Side-chain replacements in a minibinder against a PBECR4 domain protein

The starting design is a helical minibinder of 67 residues, modelled against a PBECR4 domain-containing protein from Vagococcus carniphilus.

Target sequence: MCNLLDVVNEFDNKYNGKRFVCHTAYTPVSLFTIKFDNKQLPHLLGLHKIYKSNPAVILDEIITGKITNEKVKRHKNYGYIKDRFSCCLFLNQIFDNDDKMLVYISEIDKRNTMKLDIAFYESLSNKKYVLGLRKISEDTYAPTTFYSVKSNRKEFTNSKRVQINKIDLID

Starting design: MTLATVERRLRRLGLDNFDEEAAEAAYNNYPEFGLSPEAYIYEFVRESIIDNGYDDDADELFERIMR

The predicted pose of the binder on its target:
């Protein structure tokens, strides 16, 4: 189980304020940028299901020790979010390695809003995870959700599966 | 579509394991990274379906709730 303070510190050191430019072999989306911001992290960890404070306050309370793994584990909603504490391990799997990663690009359909614009859907340890991205500007996407799926689920079967050839860090 | 409306629809379908106060706080905080509060409603519904472990009918449930 990942320590919350370590997750917050690692995200701040490696991802906060960074932009990652992803290059693909799929011409319609040959290049897209992922922009990370610390304020995204409490939602990616599912802490919005436990705490009502704004993201900056939640981050500060983790840093100052007011929010701890022990407190979070006692909350009735912990079981729904515990897997999300692997967020930085999942991000590291994408961004630390030279290994090519797969993304799933969904056709945007105004009538079907469950689709994410772009998603990573990969194994980590013995579980499958989704990191969902939504467009925030022309070529730039923000992570909006991170969750585990049961191993027997089939996700993104109607999405275009695309390989990332290269990831460049800007900043 | 409002957060109260989707919460009511989720309850009718037995997907009622969310905390109303926490959901409202998250809705109000969601714009802090450039996304609209309406986008949170879509994510809230999707997460509620996924968190309850529904498998093959997730798209159908989503459409019913967001109808």
């Amino acid at each position: 189980m990942c320590n919350l303070l370590d997750v917050v510190n690692e995200f701040d050191n490696k991802y906060n304020g960074k932009r990652f430019v992803c290059h693909t072999a799929y011409t319609p989306v040959s290049l897209f940028t992922i922009k990370f911001d610390n304020k995204q992290l409490p939602h990616l960890l599912g802490l919005h299901k436990i705490y009502k404070s704004n993201p900056a306050v939640i981050l500060d309370e983790i840093i100052t020790g007011k929010i701890t793994n022990e407190k979070v584990k006692r909350h009735k909603n912990y079981g729904y979010i515990k897997d999300r504490f692997s967020c930085c391990l999942f991000l590291n799997q994408i961004f630390d390695n030279d290994d090519k990663m797969l993304v799933y690009i969904s056709e945007i359909d105004k009538r079907n809003t469950m689709k994410l614009d772009i998603a990573f859907y990969e194994s980590l340890s013995n579980k499958k995870y989704v990191l969902g991205l939504r467009k925030i500007s022309e070529d730039t996407y923000a992570p909006t959700t991170f969750y585990s799926v049961k191993s027997n689920r089939k996700e993104f079967t109607n999405s275009k599966r695309v390989q990332i050839n290269k990831i460049d860090l800007i900043d | 579509m409002t957060l109260a409306t989707v919460e009511r629809r989720l309850r009718r379908l037995g997907l009622d394991n969310f905390d109303e106060e926490a959901a409202e706080a998250a809705y109000n905080n969601y714009p802090e990274f450039g996304l609209s509060p309406e986008a949170y409603i879509y994510e809230f519904v999707r997460e509620s379906i996924i968190d309850n472990g529904y498998d093959d009918d997730a798209d159908e449930l989503f459409e019913r709730i967001m109808r």

The binder's second helix lies along target H43, H48 and K52. Its third helix presents acidic side chains to target K49, R84 and R134, and its fourth reaches target T113 and M114. None of these binders has been made or assayed; all structures and outcomes are computed.

1. Binder Y40 grazes target H43 and H48, while binder D51 forms salt bridges with target K49 and R84. Up, down or flat: predicted binding after Y40→N and D51→L? Result: Down. No reliable pose emerges. Lost charge pairing is a plausible cause, but the two replacements cannot be separated.

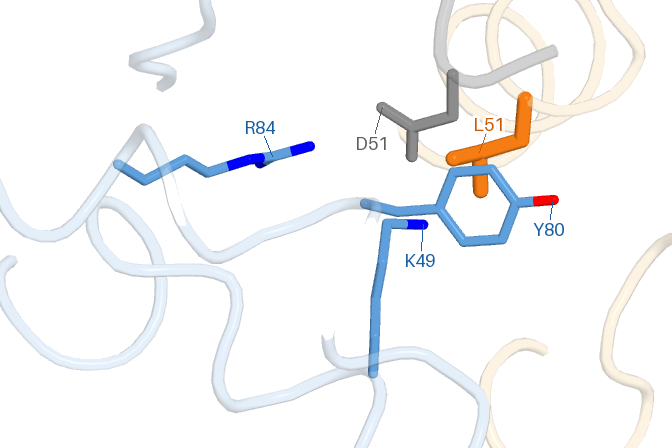
D51→L beside target K49, Y80 and R84, with the old side chain gray, the new one orange and target residues blue. Throughout, dashed lines are the polar contacts of just the one model drawn; some don't hold up in repeat predictions, and the text doesn't count them.

2. Binder F62, in helix 4, rests on target T113 and M114. Does F62→L leave predicted binding better or worse? Result: Worse. The binder's placement becomes uncertain; perhaps leucine cannot cover the surface that the ring does.

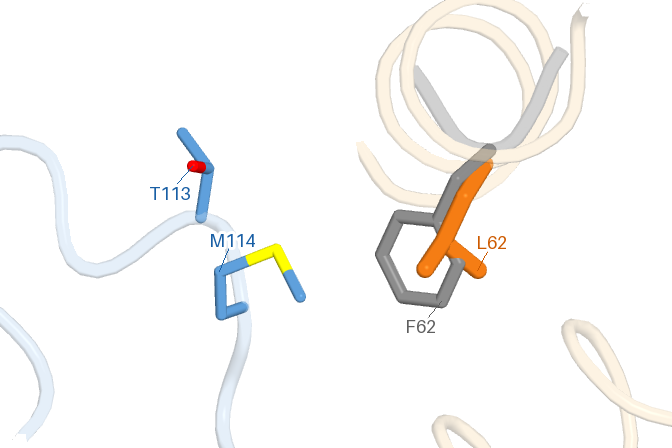
F62→L beside target T113 and M114.

3. Binder R46, in helix 3, lies against target M114. Is R46→H predicted to at least match the starting design? Result: Yes, it surpasses it and becomes the current lead. Histidine keeps that contact and hydrogen-bonds to target T113. A compact, mostly neutral ring may suit this basic surface better than arginine.

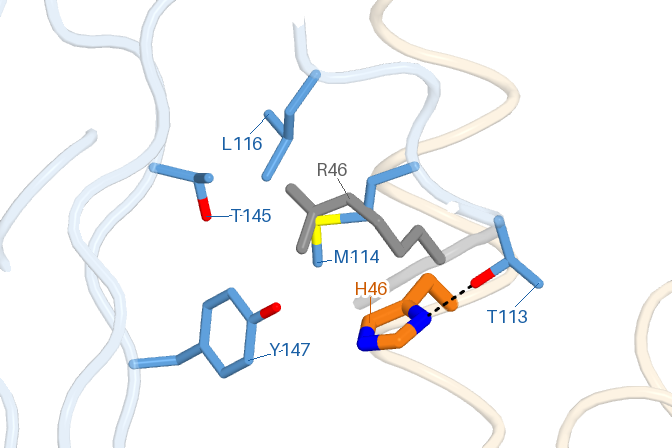
R46→H among target T113, M114 and Y147.

4. Binder E43, in helix 3, hydrogen-bonds to target H43 and T145; binder loop residue Y54 has no lasting partner. Do E43→R and Y54→V improve predicted binding? Result: No, they make it far worse. No dependable pose remains. Reversing a charge near target R134 may contribute.

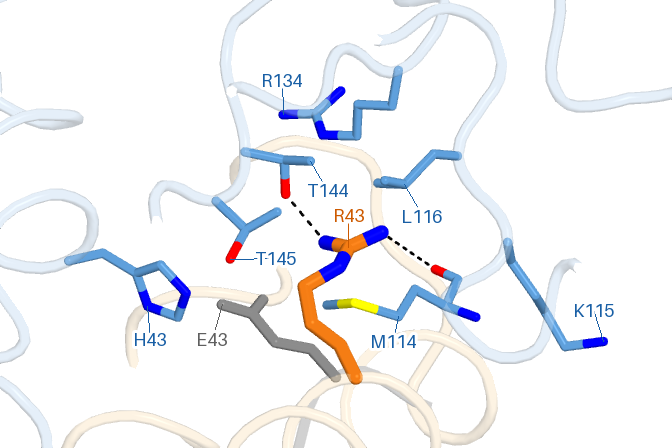
E43→R near target H43, R134 and T145.

5. Binder A22, in helix 2, only brushes target H48, K49 and K52. True or false: A22→L changes predicted binding very little. Result: False; it improves greatly, and this variant becomes the current lead. Leucine nestles against target K49, I50, Y51 and K52, probably filling space that alanine leaves empty.

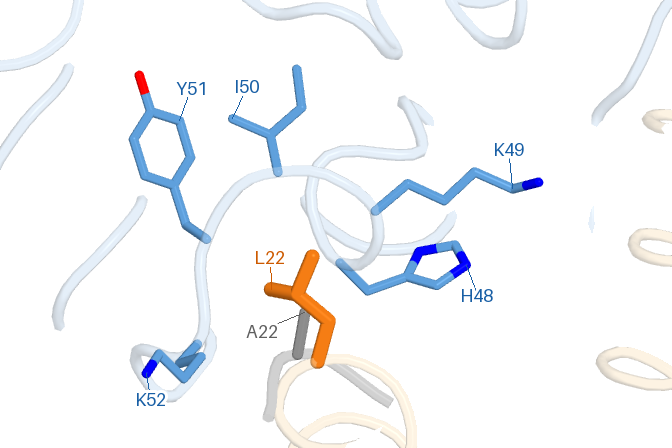
A22→L along target H48 through K52.

6. Binder E21 pairs with target K52, and binder E43 touches target H43 and M114. Up, down or flat: predicted binding after E21→D and E43→Y? Result: Sharply down. Aspartate keeps the salt bridge and tyrosine hydrogen-bonds to target R84, but binder Y30 loses its hydrogen bond to target R134. The bulky ring is the likelier culprit, though it is not isolated.

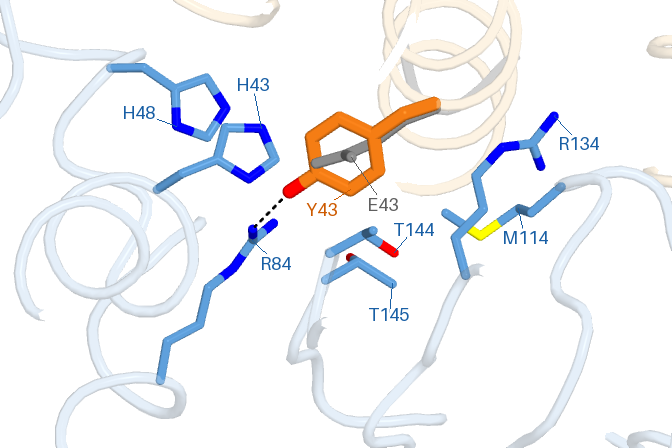
E43→Y among target H43, R84 and M114.

7. Binder F33, in helix 2, sits against target K39, Q40 and H43, while binder E21 pairs with target K52. Do E21→L and F33→M leave predicted binding better or worse? Result: Far worse. Leucine finds no stable partner, methionine misses target H43, and binder L22 loses some packing. Either replacement could be unseating the helix.

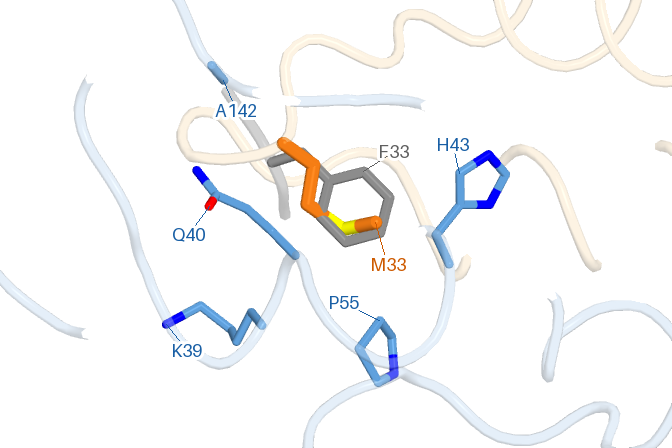
F33→M beside target K39, Q40 and H43.

8. Binder E43 hydrogen-bonds to target H43 and leans on target M114. Is E43→D predicted to at least match the current lead? Result: No, it falls short. Aspartate bonds with target H43, T144 and R134, but leaves target M114, and binder Y30 releases target R134. Glutamate's length appears to matter even when charge is preserved.

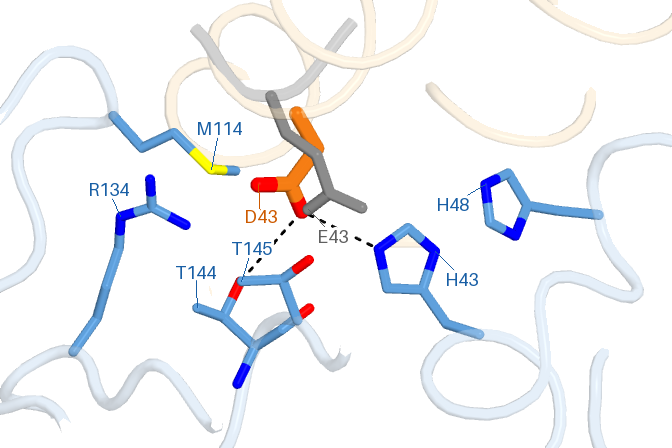
E43→D among target H43, R134 and T144.

9. Binder loop residue D55 forms a salt bridge with target K150 and touches target R153. Does D55→E improve predicted binding? Result: No, it is roughly neutral and is not kept. Hydrogen bonds involving the backbone replace the salt bridge, apparently an even trade.

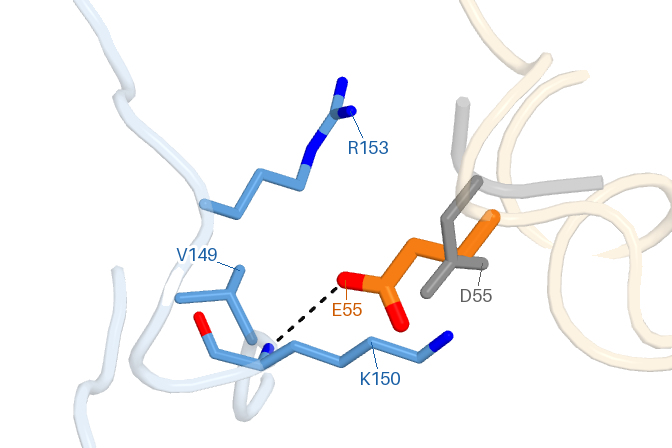
D55→E beside target K150 and R153.

10. Binder E32, in helix 2, touches target P55; binder E43 meets target H43 and M114. True or false: E32→K with E43→I changes predicted binding very little. Result: False; it deteriorates greatly. Lysine makes no lasting contact, and isoleucine meets only target T144. Removing two acids probably suits this basic face poorly.

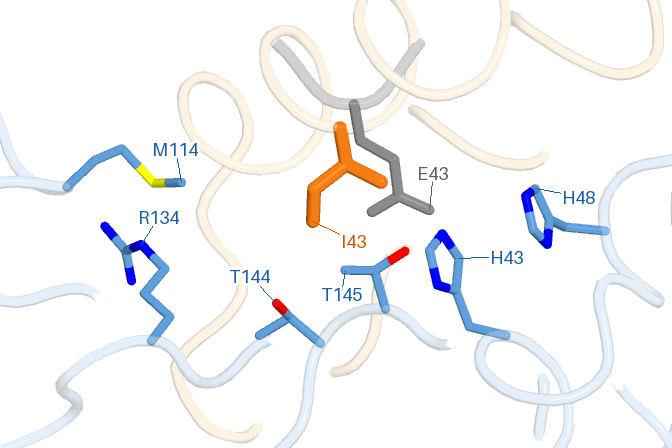
E43→I near target H43, M114 and T144.

11. Binder loop residue G34 skims target I136, and binder E43 bonds to target H43. Up, down or flat: predicted binding after G34→S and E43→R? Result: Far down. Serine has no steady partner. Arginine hydrogen-bonds to target T144 but sits near target R134, and the binder shifts, plausibly through charge repulsion.

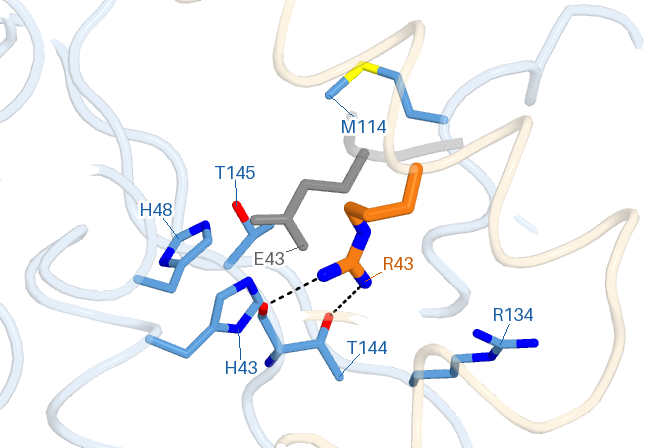
E43→R near target R134 and T144.

12. In helix 2, binder A26 touches target H48, and binder F33 meets target K39, Q40 and H43. Do A26→N and F33→Y leave predicted binding better or worse? Result: Worse. Asparagine hydrogen-bonds to the backbone of target H48, and tyrosine trades target Q40 for P55. Contacts lost by binder N29, Y30 and L35 may outweigh these gains.

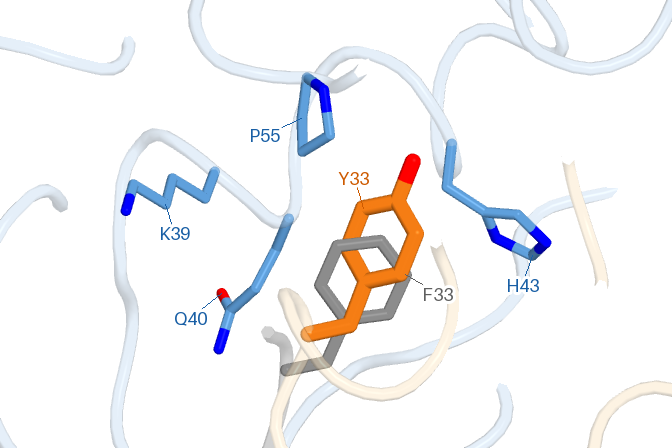
F33→Y among target K39, H43 and P55.

13. Binder E21 pairs with target K52, and binder I50, in helix 3, just reaches target R153. Is E21→R with I50→D predicted to at least match the current lead? Result: No, it falls far short. With no trustworthy pose, repulsion from target K52 and lost hydrophobic bulk remain conjectures.

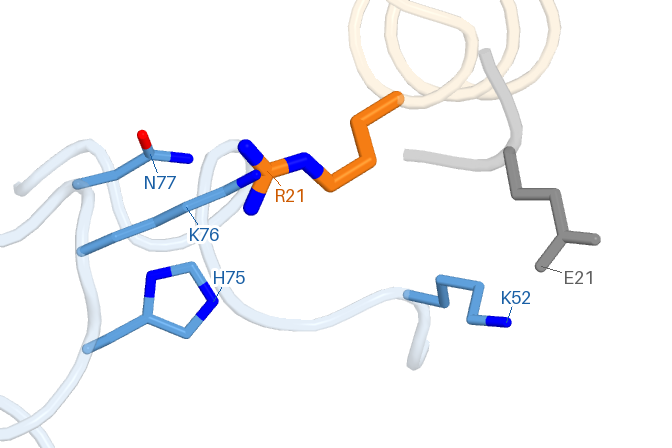
E21→R near target K52, with the variant laid onto the earlier design's pose.

14. Binder E43 engages target H43 and M114. Does E43→V improve predicted binding? Result: No, it makes it far worse. Valine only grazes these residues, and its side chain cannot hydrogen-bond. Binder Y30 and L35 also lose contacts, suggesting that glutamate helps seat the surrounding interface.

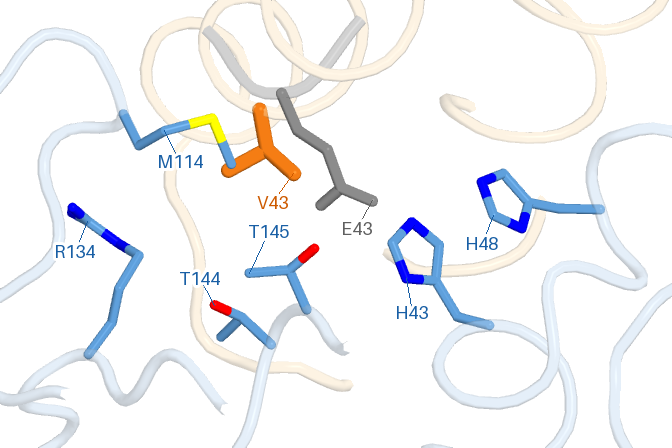
E43→V near target H43, M114 and T145.

15. Binder L22 covers target K49 through K52. True or false: L22→E changes predicted binding very little. Result: False; it deteriorates. Glutamate retains only target K52. Despite the nearby lysines, this spot seems to prefer hydrophobic packing.

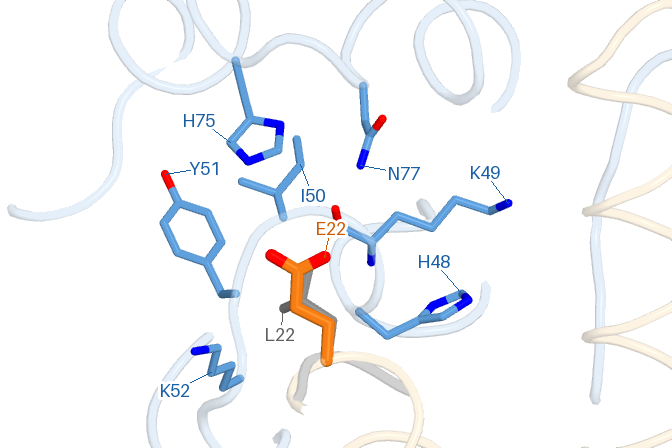
L22→E along target K49 through K52.

16. Binder I50 brushes target R153, and binder D55 pairs with target K150. Up, down or flat: predicted binding after I50→F and D55→E? Result: Up, and both enter the current lead. Phenylalanine lies against target R153; E55 keeps the salt bridge and adds a backbone hydrogen bond to that arginine. Since D55→E alone is neutral, the gain probably comes from the aromatic ring meeting arginine, though the replacements may cooperate.

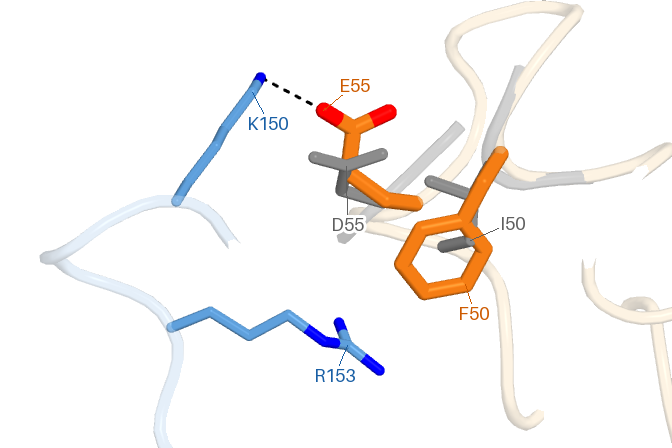
I50→F and D55→E beside target K150 and R153.

17. Binder loop residue N17 hydrogen-bonds to target Y80. Does N17→K leave predicted binding better or worse? Result: Neither; it looks about equal, and N17 stays. Lysine hardly reaches target Y80, suggesting that the bond contributes little.

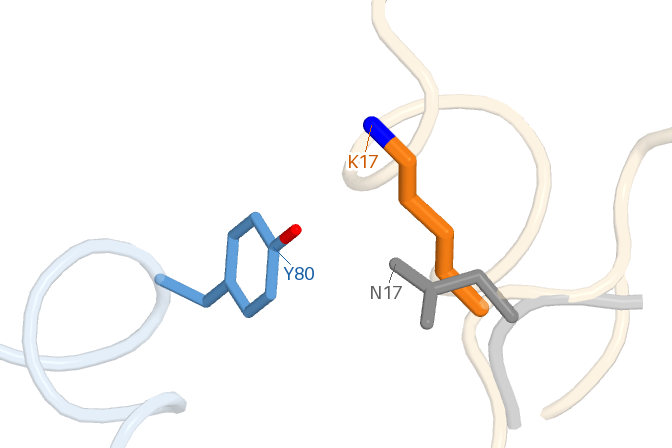
N17→K beside target Y80.

18. In helix 3, binder Y42 rests on target M114 and K115, and binder D51 pairs with target K49. Is Y42→V with D51→W predicted to at least match the current lead? Result: No, it falls far short. Valine keeps both partners, and tryptophan touches target K49, Y80 and I81. The missing salt bridge may be responsible, but so may the smaller side chain at 42.

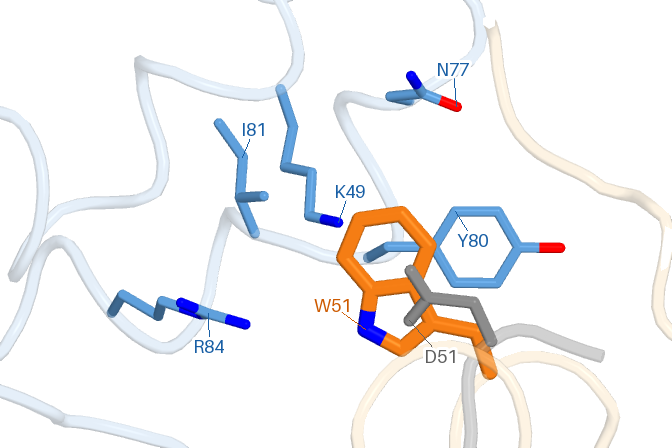
D51→W among target K49, Y80 and I81.

The best design comes from round 16. It carries A22→L, R46→H, I50→F and D55→E, and is predicted to bind far better than the start.

Final design: MTLATVERRLRRLGLDNFDEELAEAAYNNYPEFGLSPEAYIYEFVHESIFDNGYEDDADELFERIMR

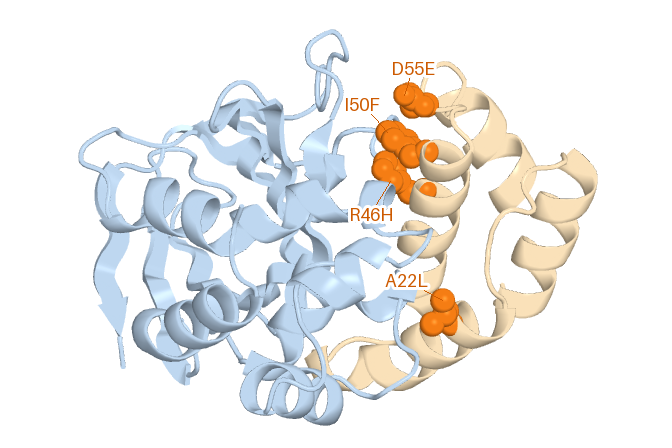
The final complex, with the target pale blue, the binder pale orange and side chains that differ from the start as orange spheres.

The predictions favor a binder that meets this basic surface with well-placed acids and close packing. The clearest preferences are leucine at binder position 22, against target K49 through K52, and glutamate at 43, against target H43 and M114. Histidine is favored over arginine at 46, and phenylalanine at 50 is favored alongside glutamate at 55. Phenylalanine also outperforms leucine at 62. Keeping binder E21, F33 and D51 looks prudent, although that evidence comes only from paired replacements. Binder position 17 tolerates lysine, and 55 accepts either acid.

The predictions argue against shortening binder E43 or making it hydrophobic or positive, and against putting an acid at 22. They also discourage new contacts that cost existing ones: many variants with weaker predicted binding lose the link from binder Y30 to target R134 or from binder L35 to target I136.